Scientist: The target is a DUF1659 domain-containing protein from Clostridium: MAKSTNIKSSLFLKYHLGQDDKGKEVYKTQTFNNVRTAAADEDIYSVGMALGSLLPDPIVEIFRKNVHLLTEN

The starting design is an antibody Fv: VH: QVQLQESGPGLVKPSETLSVTCTVSGGSLSRPGIIWGWIRQPPGKGLEWIGSIIDSILTQYNPSLKSRVTISVDTSKNQFSLKLSSVTAADTAVYYCARRPISPYPPKKPNPKKNKQHWGQGTLVTVSS VL: DIQMTQSPSTLSASVGDSVTITCRASQSISNRAAWYQQKPGKAPKLLIYKASNLQSGVPSRFSGSGSGTEFTLTISSLQPDDFATYYCQQEYSLSETFGQGTKLEIK

Structure prediction before any mutation:
């Protein structure tokens, strides 16, 4: 039987930078790789919003990525 | 009102782990929107950011140190700690903890309390045989 | 990784002078530069945040400017209390890098 353990959590913030010369929407993603794995999604979202407030560009999406180690048990 | 106090070993032997703890009073480590950081300064030299933790959730490390550094939080004691492994004489420094509020963009109406930083007095840790 | 290059390393001046210290970022950091003052045996003190905003309690003879990659701290009409070491810092990426410092010495 397999056991799943979350061993790494990451936070991605996607910002809208506006439009380029041709009117195409431009985005930027900022990555933070050292997120406490036990943290609740609501708390991670709150941190993401606080970090996004540092820049003039609005956040359009916040992502959580988890890496799970699978072991037999 | 908020006060930060570093406590550390004073002396650490080469190759061992340096450990310093920041005790926070008059405020909570759980308060959102606050960057809690470790900064060091070798004697006679400049400031070097070691790493920070935000809301006890997100940790960032100086890339030059990240293989040796761990920052942890004990919310029940309102403390956050630094561990630096495999130390050498180059790690001799005054170690500061700091509380720095996130200042949103664009700035709203000025609010002195919102931008107020708090630093500990610093604690010297010497790495010597 | 964002590097902050500060110049000059040492600056000699007299009371009443005006001085300028420059900090250059290795990539654009928008307006996310801060300036700190440090006196011997003391923790750093924030002077300027977001490039040009004066922290509460800091005399108006201190001013900051810049955006993108180039930032300046200007101290007009130097006072004896201003002889200290000054650091710039970027807060753009949370990998908060300090410049190497500028020691402002009395001539």
């Amino acid at each position: 039987m397999a056991k799943s353990t979350n061993i790494k959590s990451s936070l991605f913030l996607k910002y809208h930078l506006g439009q380029d010369d041709k009117g195409k929407e431009v985005y930027k993603t900022q990555t933070f790789n050292n997120v406490r794995t036990a943290a609740a999604d609501e708390d991670i979202y709150s941190v993401g919003m606080a970090l996004g407030s540092l820049l003039p560009d609005p956040i359009v999406e916040i992502f959580r990525k988890n890496v799970h180690l699978l072991t037999e048990n | 009102q908020v006060q930060l106090q570093e406590s550390g070993p004073g002396l650490v032997k080469p190759s061992e782990t340096l450990s310093v703890t920041c005790t926070v009073s008059g405020g909570s480590l759980s308060r959102p929107g606050i960057i809690w950081g470790w900064i060091r300064q070798p004697p006679g030299k400049g400031l070097e950011w070691i790493g920070s933790i935000i809301d006890s959730i997100l940790t960032q490390y100086n890339p030059s140190l990240k293989s040796r550094v761990t920052i942890s939080v004990d919310t029940s004691k309102n403390q956050f700690s630094l561990k630096l492994s495999s130390v050498t004489a180059a790690d001799t420094a005054v170690y500061y903890c700091a509380r720095r509020p996130i200042s949103p963009y664009p700035p709203k109406k000025p609010n002195p309390k919102k931008n107020k930083q708090h630093w500990g007095q610093g604690t010297l840790v010497t790495v010597s045989s | 990784d964002i590097q902050m290059t500060q110049s000059p390393s040492t600056l000699s001046a007299s009371v009443g002078d005006s001085v300028t210290i420059t900090c250059r970022a290795s990539q654009s950091i928008s307006n996310r530069a801060a300036w700190y003052q440090q006196k011997p045996g003391k923790a750093p003190k924030l002077l300027i945040y977001k490039a040009s905003n004066l922290q509460s309690g800091v005399p108006s003879r201190f001013s900051g400017s810049g955006s993108g990659t180039e930032f300046t701290l200007t101290i007009s009409s130097l006072q004896p209390d201003d002889f200290a070491t000054y650091y710039c810092q970027q807060e753009y990426s949370l990998s908060e890098t300090f410049g190497q410092g500028t020691k402002l010495e009395i001539k």

How does it sit?

Colleague: Every structure and outcome here is computed, not measured. Numbering runs sequentially along each chain, and residues without VH or VL are the target's.

In CDR-H2, VH Ser56 and VH Ile57 hydrogen-bond to Arg36, and VH Thr59 to Asn34. VH Leu58 rests against Phe32, Val47 and Leu51. In CDR-H3, VH Ile102 meets Ala50 and Leu54, while VH Tyr105 lies over Leu55 and Pro56. VL Arg32, VL Tyr92 and VL Leu94 also reach this largely hydrophobic face.

Scientist: VH Ser56 bonds to Arg36, VH Ile57 touches Ala39, Asp43 and Val47, and VH Ile102 touches Ala50 and Leu54. Would ordering threonine, lysine and valine in their respective places give me a better binder?

Colleague: No, a far worse one is predicted, so the start remains the incumbent, our best so far. No reliable pose emerges. Lysine may suit that mostly nonpolar spot poorly, but the three mutations can't be separated.

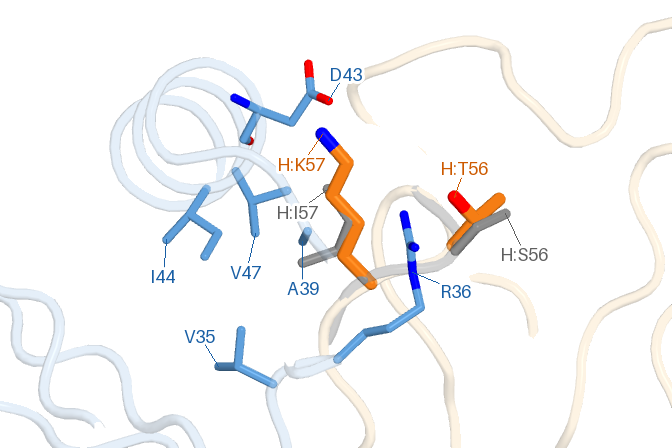
Lysine at VH 57 and threonine at VH 56, overlaid on the earlier pose near Arg36, Asp43 and Val47, with old side chains gray, new ones orange and target residues blue. Throughout, dashed lines are the polar contacts of just the one model drawn; the description keeps to bonds found in a majority of the models.

Scientist: VH Tyr61 grazes Asn34, VH Tyr105 covers Leu55 and Pro56, and VL Ser93 grazes Gln30. What do glutamine, phenylalanine and valine, respectively, do to the strength of the complex?

Colleague: Nothing notable in the prediction, so the incumbent stays. The glutamine makes no lasting contact, and the valine leans on Gln30. Phenylalanine keeps the tyrosine's packing and its backbone bond to Ser53, suggesting the hydroxyl is dispensable.

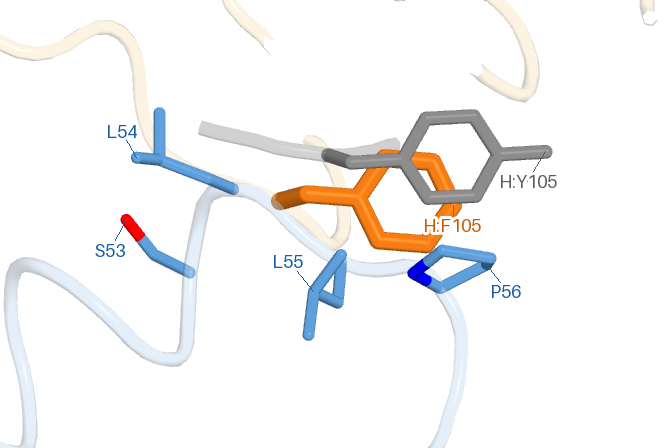
Phenylalanine at VH 105, with Ser53, Leu55 and Pro56.

Scientist: True or false: arginine in place of VL Tyr92, which lies against Leu55 from CDR-L3, strengthens binding.

Colleague: False; predicted binding is essentially unchanged, and the tyrosine stays. Arginine also reaches Leu55, its carbon chain perhaps substituting for the ring.

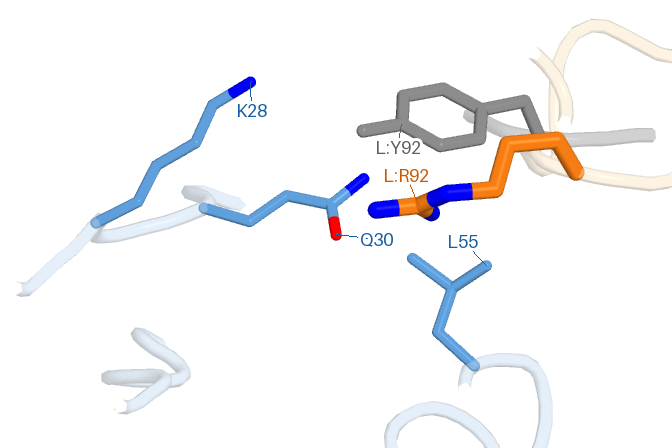
Arginine at VL 92, with Lys28, Gln30 and Leu55.

Scientist: VH Asn111, in CDR-H3, has no stable contact with the target. Is isoleucine in its place harmful or helpful?

Colleague: Neither; it models as roughly neutral and isn't kept. Isoleucine doesn't engage the target either. VL Arg32 loses a hydrogen bond to the Leu54 backbone, apparently at little cost.

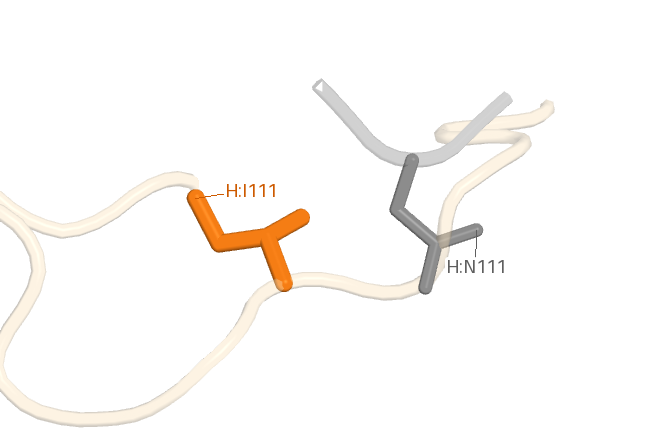
Isoleucine at VH 111, with the old binder overlaid on the new pose.

Scientist: Does aspartate in place of VL Glu91, which just brushes Leu54, improve binding, or is it a liability?

Colleague: It improves predicted binding, and this design becomes the incumbent. Aspartate makes no consistent target contact, and that same VL Arg32 bond disappears, so the contacts don't explain the gain.

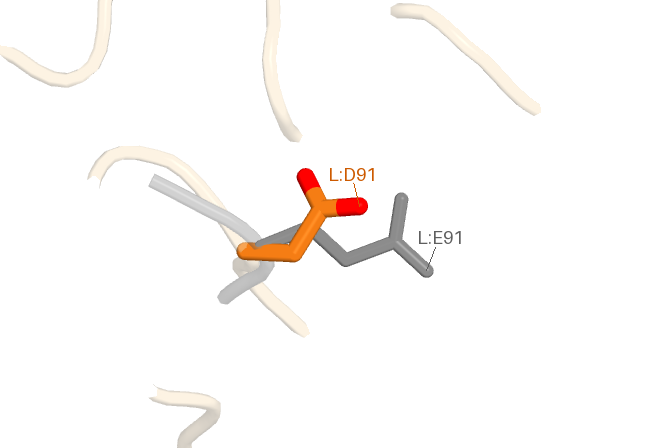
Aspartate at VL 91, with no target residue near enough to draw.

Scientist: VH Thr59 pairs its backbone with Asn34. Would ordering aspartate there give me a better binder than I have now?

Colleague: No, the prediction is a worse binder, so threonine stays. Aspartate keeps the pairing and adds a salt bridge to Arg36, but VH Ser56 loses its bond to Arg36 and VH Leu58 leaves Leu51. Despite some other new contacts, the rearrangement seems to cost more than it earns.

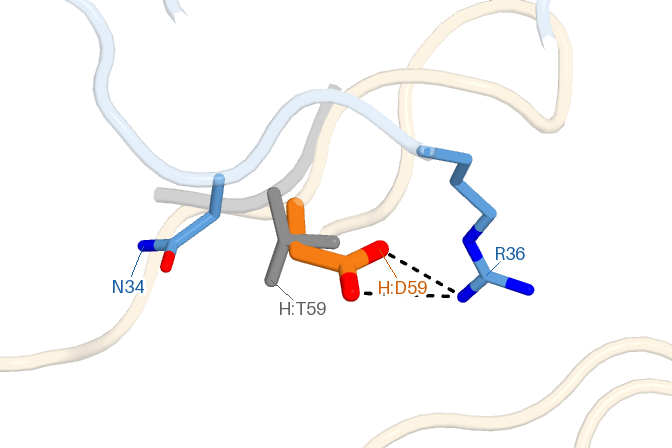
Aspartate at VH 59, with Asn34 and Arg36.

Scientist: VH Tyr105 bonds through its backbone to Ser53 and covers Leu55 and Pro56. What does leucine in its place do to the complex?

Colleague: It weakens the modelled complex greatly and is dropped. Leucine holds none of those contacts. Hydrophobicity alone appears insufficient; a flat ring probably fits this surface better and steadies the backbone bond.

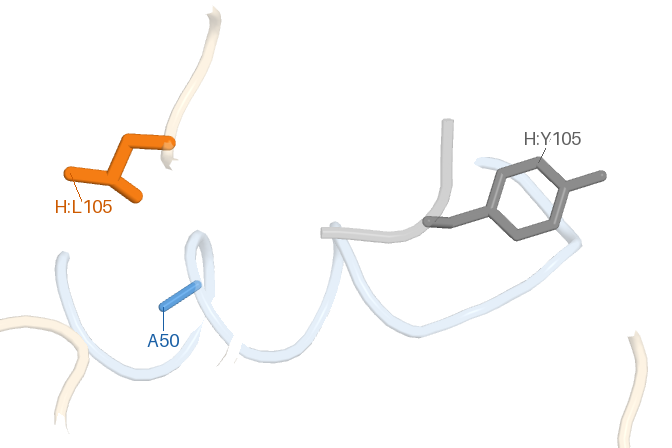
Leucine at VH 105 near Ala50, with the old binder overlaid on the new pose.

Scientist: True or false: that same leucine strengthens binding alongside glutamate in place of VH Ser103, which grazes Leu54, and asparagine in place of VL Ser30, which grazes Pro56.

Colleague: False; predicted binding gets weaker, and the incumbent stands. Leucine touches Ser53 without the backbone bond, glutamate skims Ser53 and Leu54, and asparagine meets Pro56. The companions may soften the loss of the ring, but they don't make up for it.

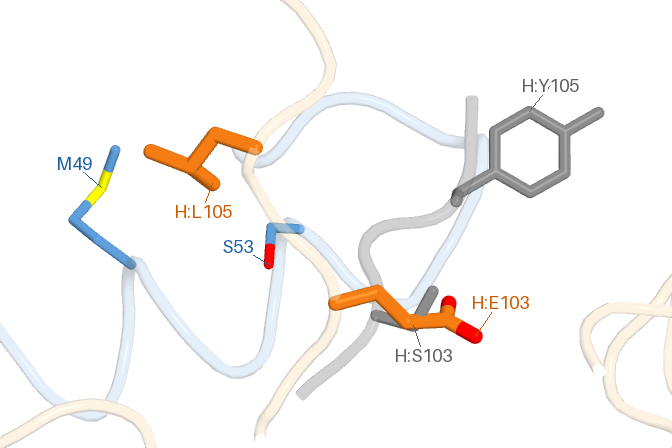
Leucine at VH 105 and glutamate at VH 103 near Met49 and Ser53, with the old binder overlaid on the new pose.

Scientist: In the incumbent, VH Ile54 makes only glancing contact with Val47. Is leucine in its place harmful or helpful?

Colleague: Helpful, by the prediction, and it's carried forward. Leucine settles against Leu51. It branches farther from the backbone than isoleucine does, which may let it fit the helix's nonpolar face better.

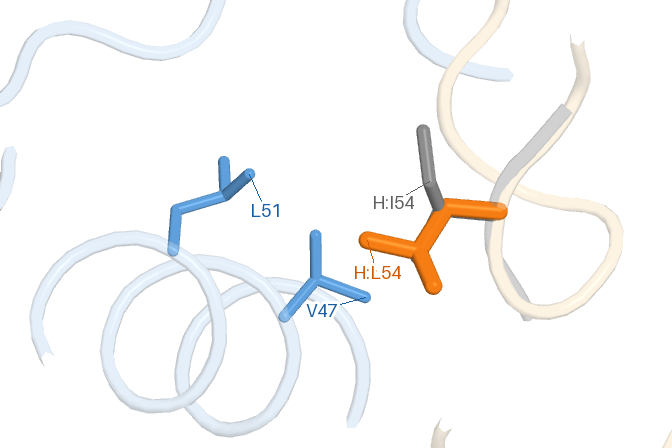
Leucine at VH 54, with Val47 and Leu51.

Scientist: VH Pro104 lightly touches Ser53 and Leu54. Does isoleucine in its place improve binding, or is it a liability?

Colleague: It's a large predicted liability, so proline stays. Isoleucine finds no lasting contact, and VH Tyr105 loses its contact with Leu54, although CDR-H2 gains a little. Proline's rigid backbone probably helps position the neighbouring tyrosine.

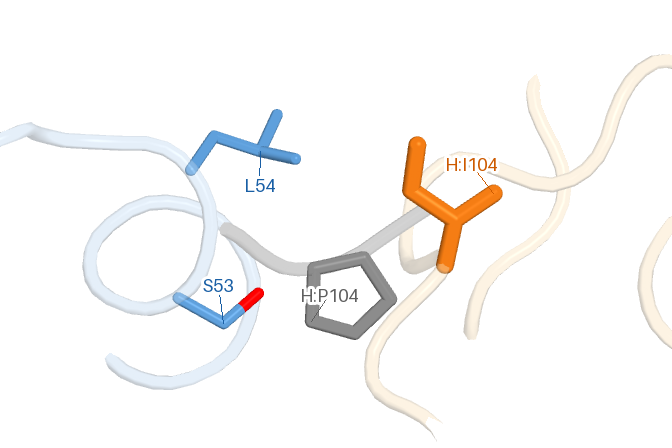
Isoleucine at VH 104, with Ser53 and Leu54.

Scientist: VH Ile57 bonds to Arg36 and touches Ala39, Asp43 and Val47. VL Tyr92 now bonds to Lys28 and touches Leu55, and VL Ser93 bonds to Gln30. Would ordering valine, histidine and phenylalanine, respectively, give me a better binder?

Colleague: Yes, a better binder is predicted, and all three enter the incumbent. Valine adds Ile44 to the old contacts, histidine has no firm contact, and phenylalanine nestles among Tyr15, Gln30, Phe32 and Leu55. VH Leu54 shifts from Leu51 to Val47, and VL Arg32 eases off Leu54. Filling that aromatic-lined patch could explain the gain, though the phenylalanine isn't tested alone.

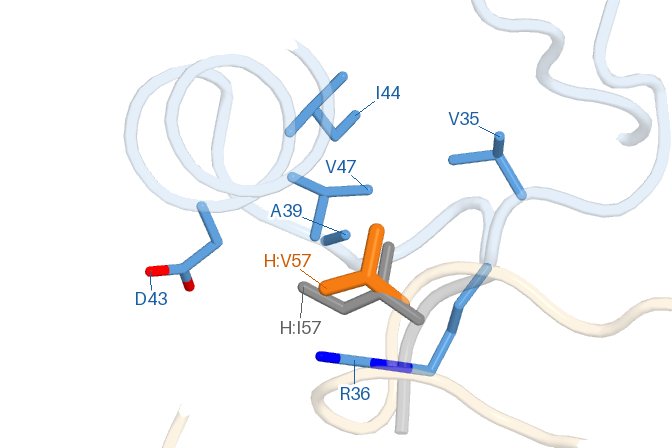
Valine at VH 57, with Arg36, Ala39, Asp43, Ile44 and Val47.

Scientist: What does restoring isoleucine in place of VH Val57, giving a larger side chain against Ala39, Asp43, Ile44 and Val47, do to the complex?

Colleague: Nothing notable is predicted, so valine stays. The Arg36 backbone bond survives, while the Ile44 contact goes and VH Leu54 leaves Val47. Either residue seems to serve, which points to the VL pair as the source of the previous gain.

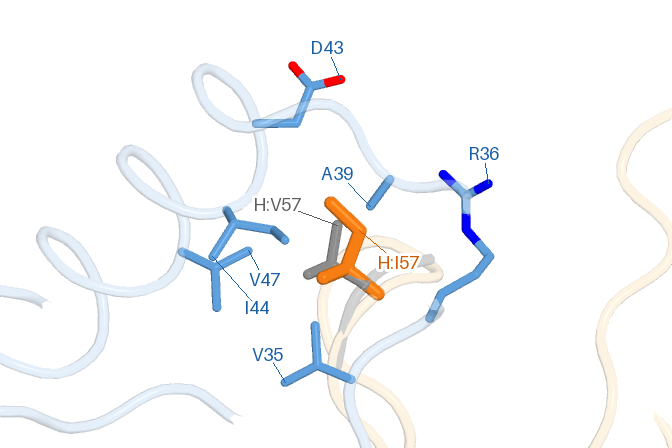
Isoleucine at VH 57, with Arg36, Ala39, Asp43 and Val47.

Scientist: VH Pro104 now rests on Ser53, VH Tyr105 spans Ser53 to Pro56, and VL Ser30 grazes Pro56. True or false: lysine, asparagine and glutamate, respectively, strengthen binding.

Colleague: False; modelled binding gets weaker, and none is kept. Lysine still meets Ser53, and asparagine keeps the backbone bond but loses Pro56. Glutamate reaches Pro56 yet sits near the like-charged Asp57. Lost rigidity, the missing ring and repulsion could each contribute.

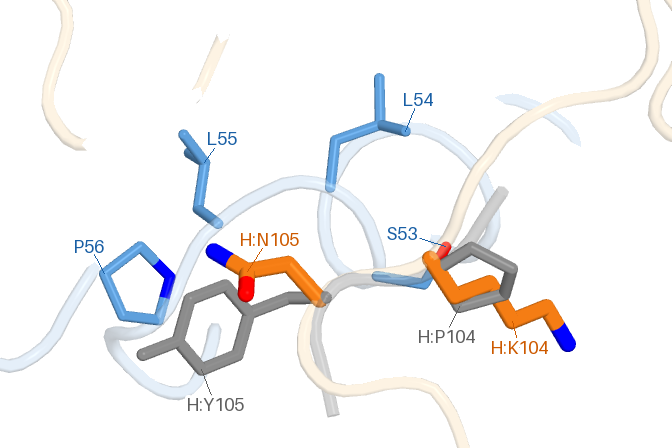
Asparagine at VH 105 and lysine at VH 104, with Ser53 through Pro56.

Scientist: VH Leu58 sits against Phe32, Val47 and Leu51, VH Pro104 against Ser53, and VL Arg32 just reaches Leu54. Are phenylalanine, isoleucine and lysine, respectively, harmful or helpful?

Colleague: Very harmful in the prediction, and the incumbent stays. No dependable pose forms. That isoleucine is already costly alone in an earlier design, so we can't tell whether the phenylalanine crowds its site.

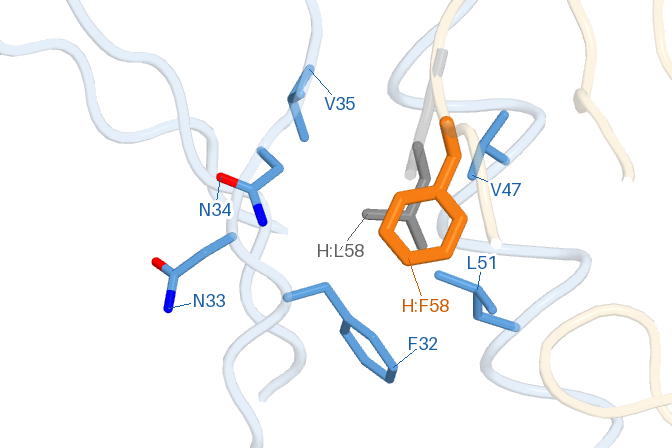
Phenylalanine at VH 58, with Phe32, Val47 and Leu51.

Scientist: VH Leu54 touches Val47, VH Tyr105 covers Leu54 to Pro56, and VL Arg32 brushes Leu54. Do glutamate, phenylalanine and tryptophan, respectively, improve binding, or are they a liability?

Colleague: They're a severe predicted liability and are set aside. The pose becomes uncertain. Since this phenylalanine is tolerated in an earlier combination, suspicion falls on the charge beside Val47 or the bulky tryptophan.

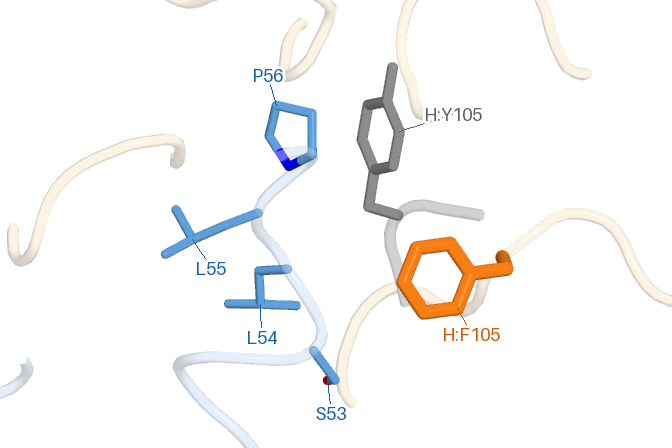
Phenylalanine at VH 105, overlaid on the earlier pose near Ser53 through Pro56.

Scientist: Would ordering lysine in place of VH Ser103, which only skims Leu54, give me a better binder?

Colleague: No, a worse binder is expected, so serine stays. Lysine contacts Ser53, but VH Pro104 loses its contact there and VH Tyr105 its backbone bond. The long side chain seems to shift the loop, and new packing by VH Ile102 and VH Leu54 doesn't compensate.

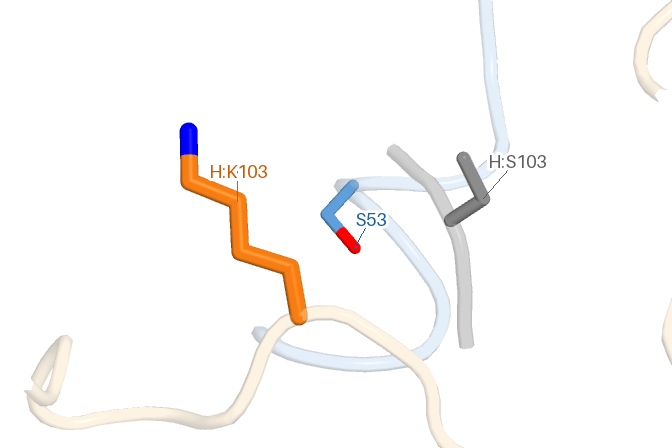
Lysine at VH 103 near Ser53, with the old binder overlaid on the new pose.

Scientist: What does aspartate in place of VL Ser30, the CDR-L1 residue grazing Pro56, do to the complex?

Colleague: It weakens the predicted complex and isn't adopted. Aspartate makes no stable contact, and VH Gln60 leaves Phe32 while VH Leu54 regains Leu51. As with glutamate here, negative charge near Asp57 may be unwelcome, though the contacts don't establish that.

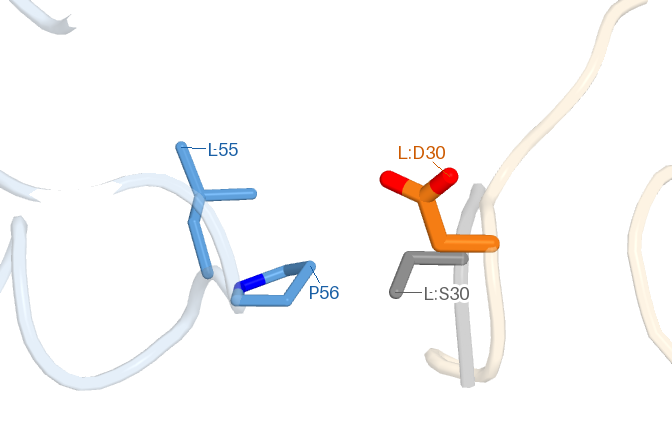
Aspartate at VL 30, with Leu55 and Pro56.

Scientist: VH Leu54 and VH Asp55 both touch Val47, and VH Tyr105 spans Ser53 to Pro56. True or false: lysine, glutamine and tryptophan, respectively, strengthen binding.

Colleague: False; predicted binding gets far weaker, and the incumbent holds. No trustworthy pose results. Again a charge replaces VH Leu54 beside a nonpolar surface, but the other two mutations could share the blame.

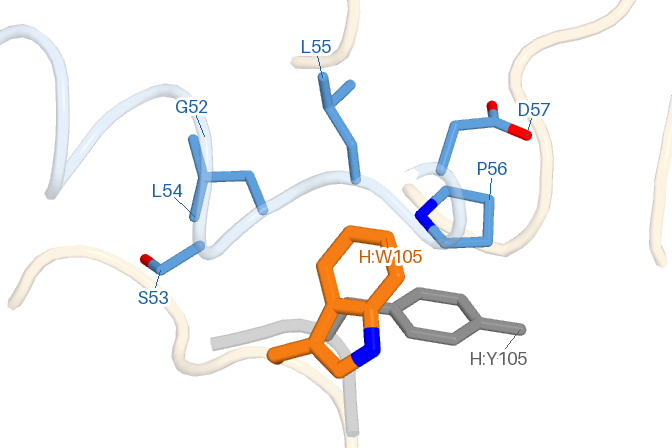
Tryptophan at VH 105, overlaid on the earlier pose near Ser53, Leu55, Pro56 and Asp57.

Scientist: Which design is best overall?

Colleague: The one with VH Leu54, VH Val57, VL Asp91, VL His92 and VL Phe93. Its interface is confidently modelled, and it is predicted to bind far better than the start: VH: QVQLQESGPGLVKPSETLSVTCTVSGGSLSRPGIIWGWIRQPPGKGLEWIGSILDSVLTQYNPSLKSRVTISVDTSKNQFSLKLSSVTAADTAVYYCARRPISPYPPKKPNPKKNKQHWGQGTLVTVSS VL: DIQMTQSPSTLSASVGDSVTITCRASQSISNRAAWYQQKPGKAPKLLIYKASNLQSGVPSRFSGSGSGTEFTLTISSLQPDDFATYYCQQDHFLSETFGQGTKLEIK

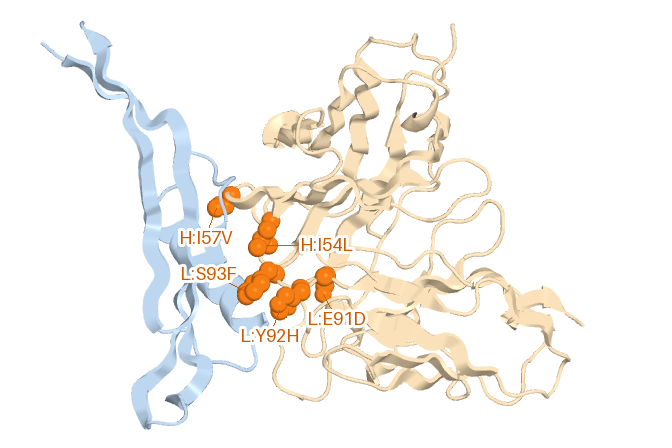
The whole final complex, with the target pale blue, the binder pale orange and side chains that differ from the start as orange spheres.

Scientist: So what does this target want from a binder?

Colleague: The predictions favor backbone hydrogen bonds combined with well-fitted nonpolar side chains. VH 57 and VH 59 pair with Arg36 and Asn34, with valine or isoleucine at the first and threonine at the second. Leucines at VH 54, VH 58 and VL 94 cover the helical face of Val47, Leu51 and Leu54. VH 104 favors proline, and VH 105 tyrosine or probably phenylalanine, bonded to Ser53 and lying over Leu55 and Pro56. In VL, they favor aspartate at 91, for unclear reasons, and apparently phenylalanine at 93 against Tyr15 and Phe32.

They argue against aspartate at VH 59, lysine at VH 103, isoleucine at VH 104, leucine at VH 105 and acidic residues at VL 30. Charges at VH 54 and VH 57 also look risky, though they appear only in combinations. A new contact, even a salt bridge, can be a poor trade if it disturbs the existing backbone bonds.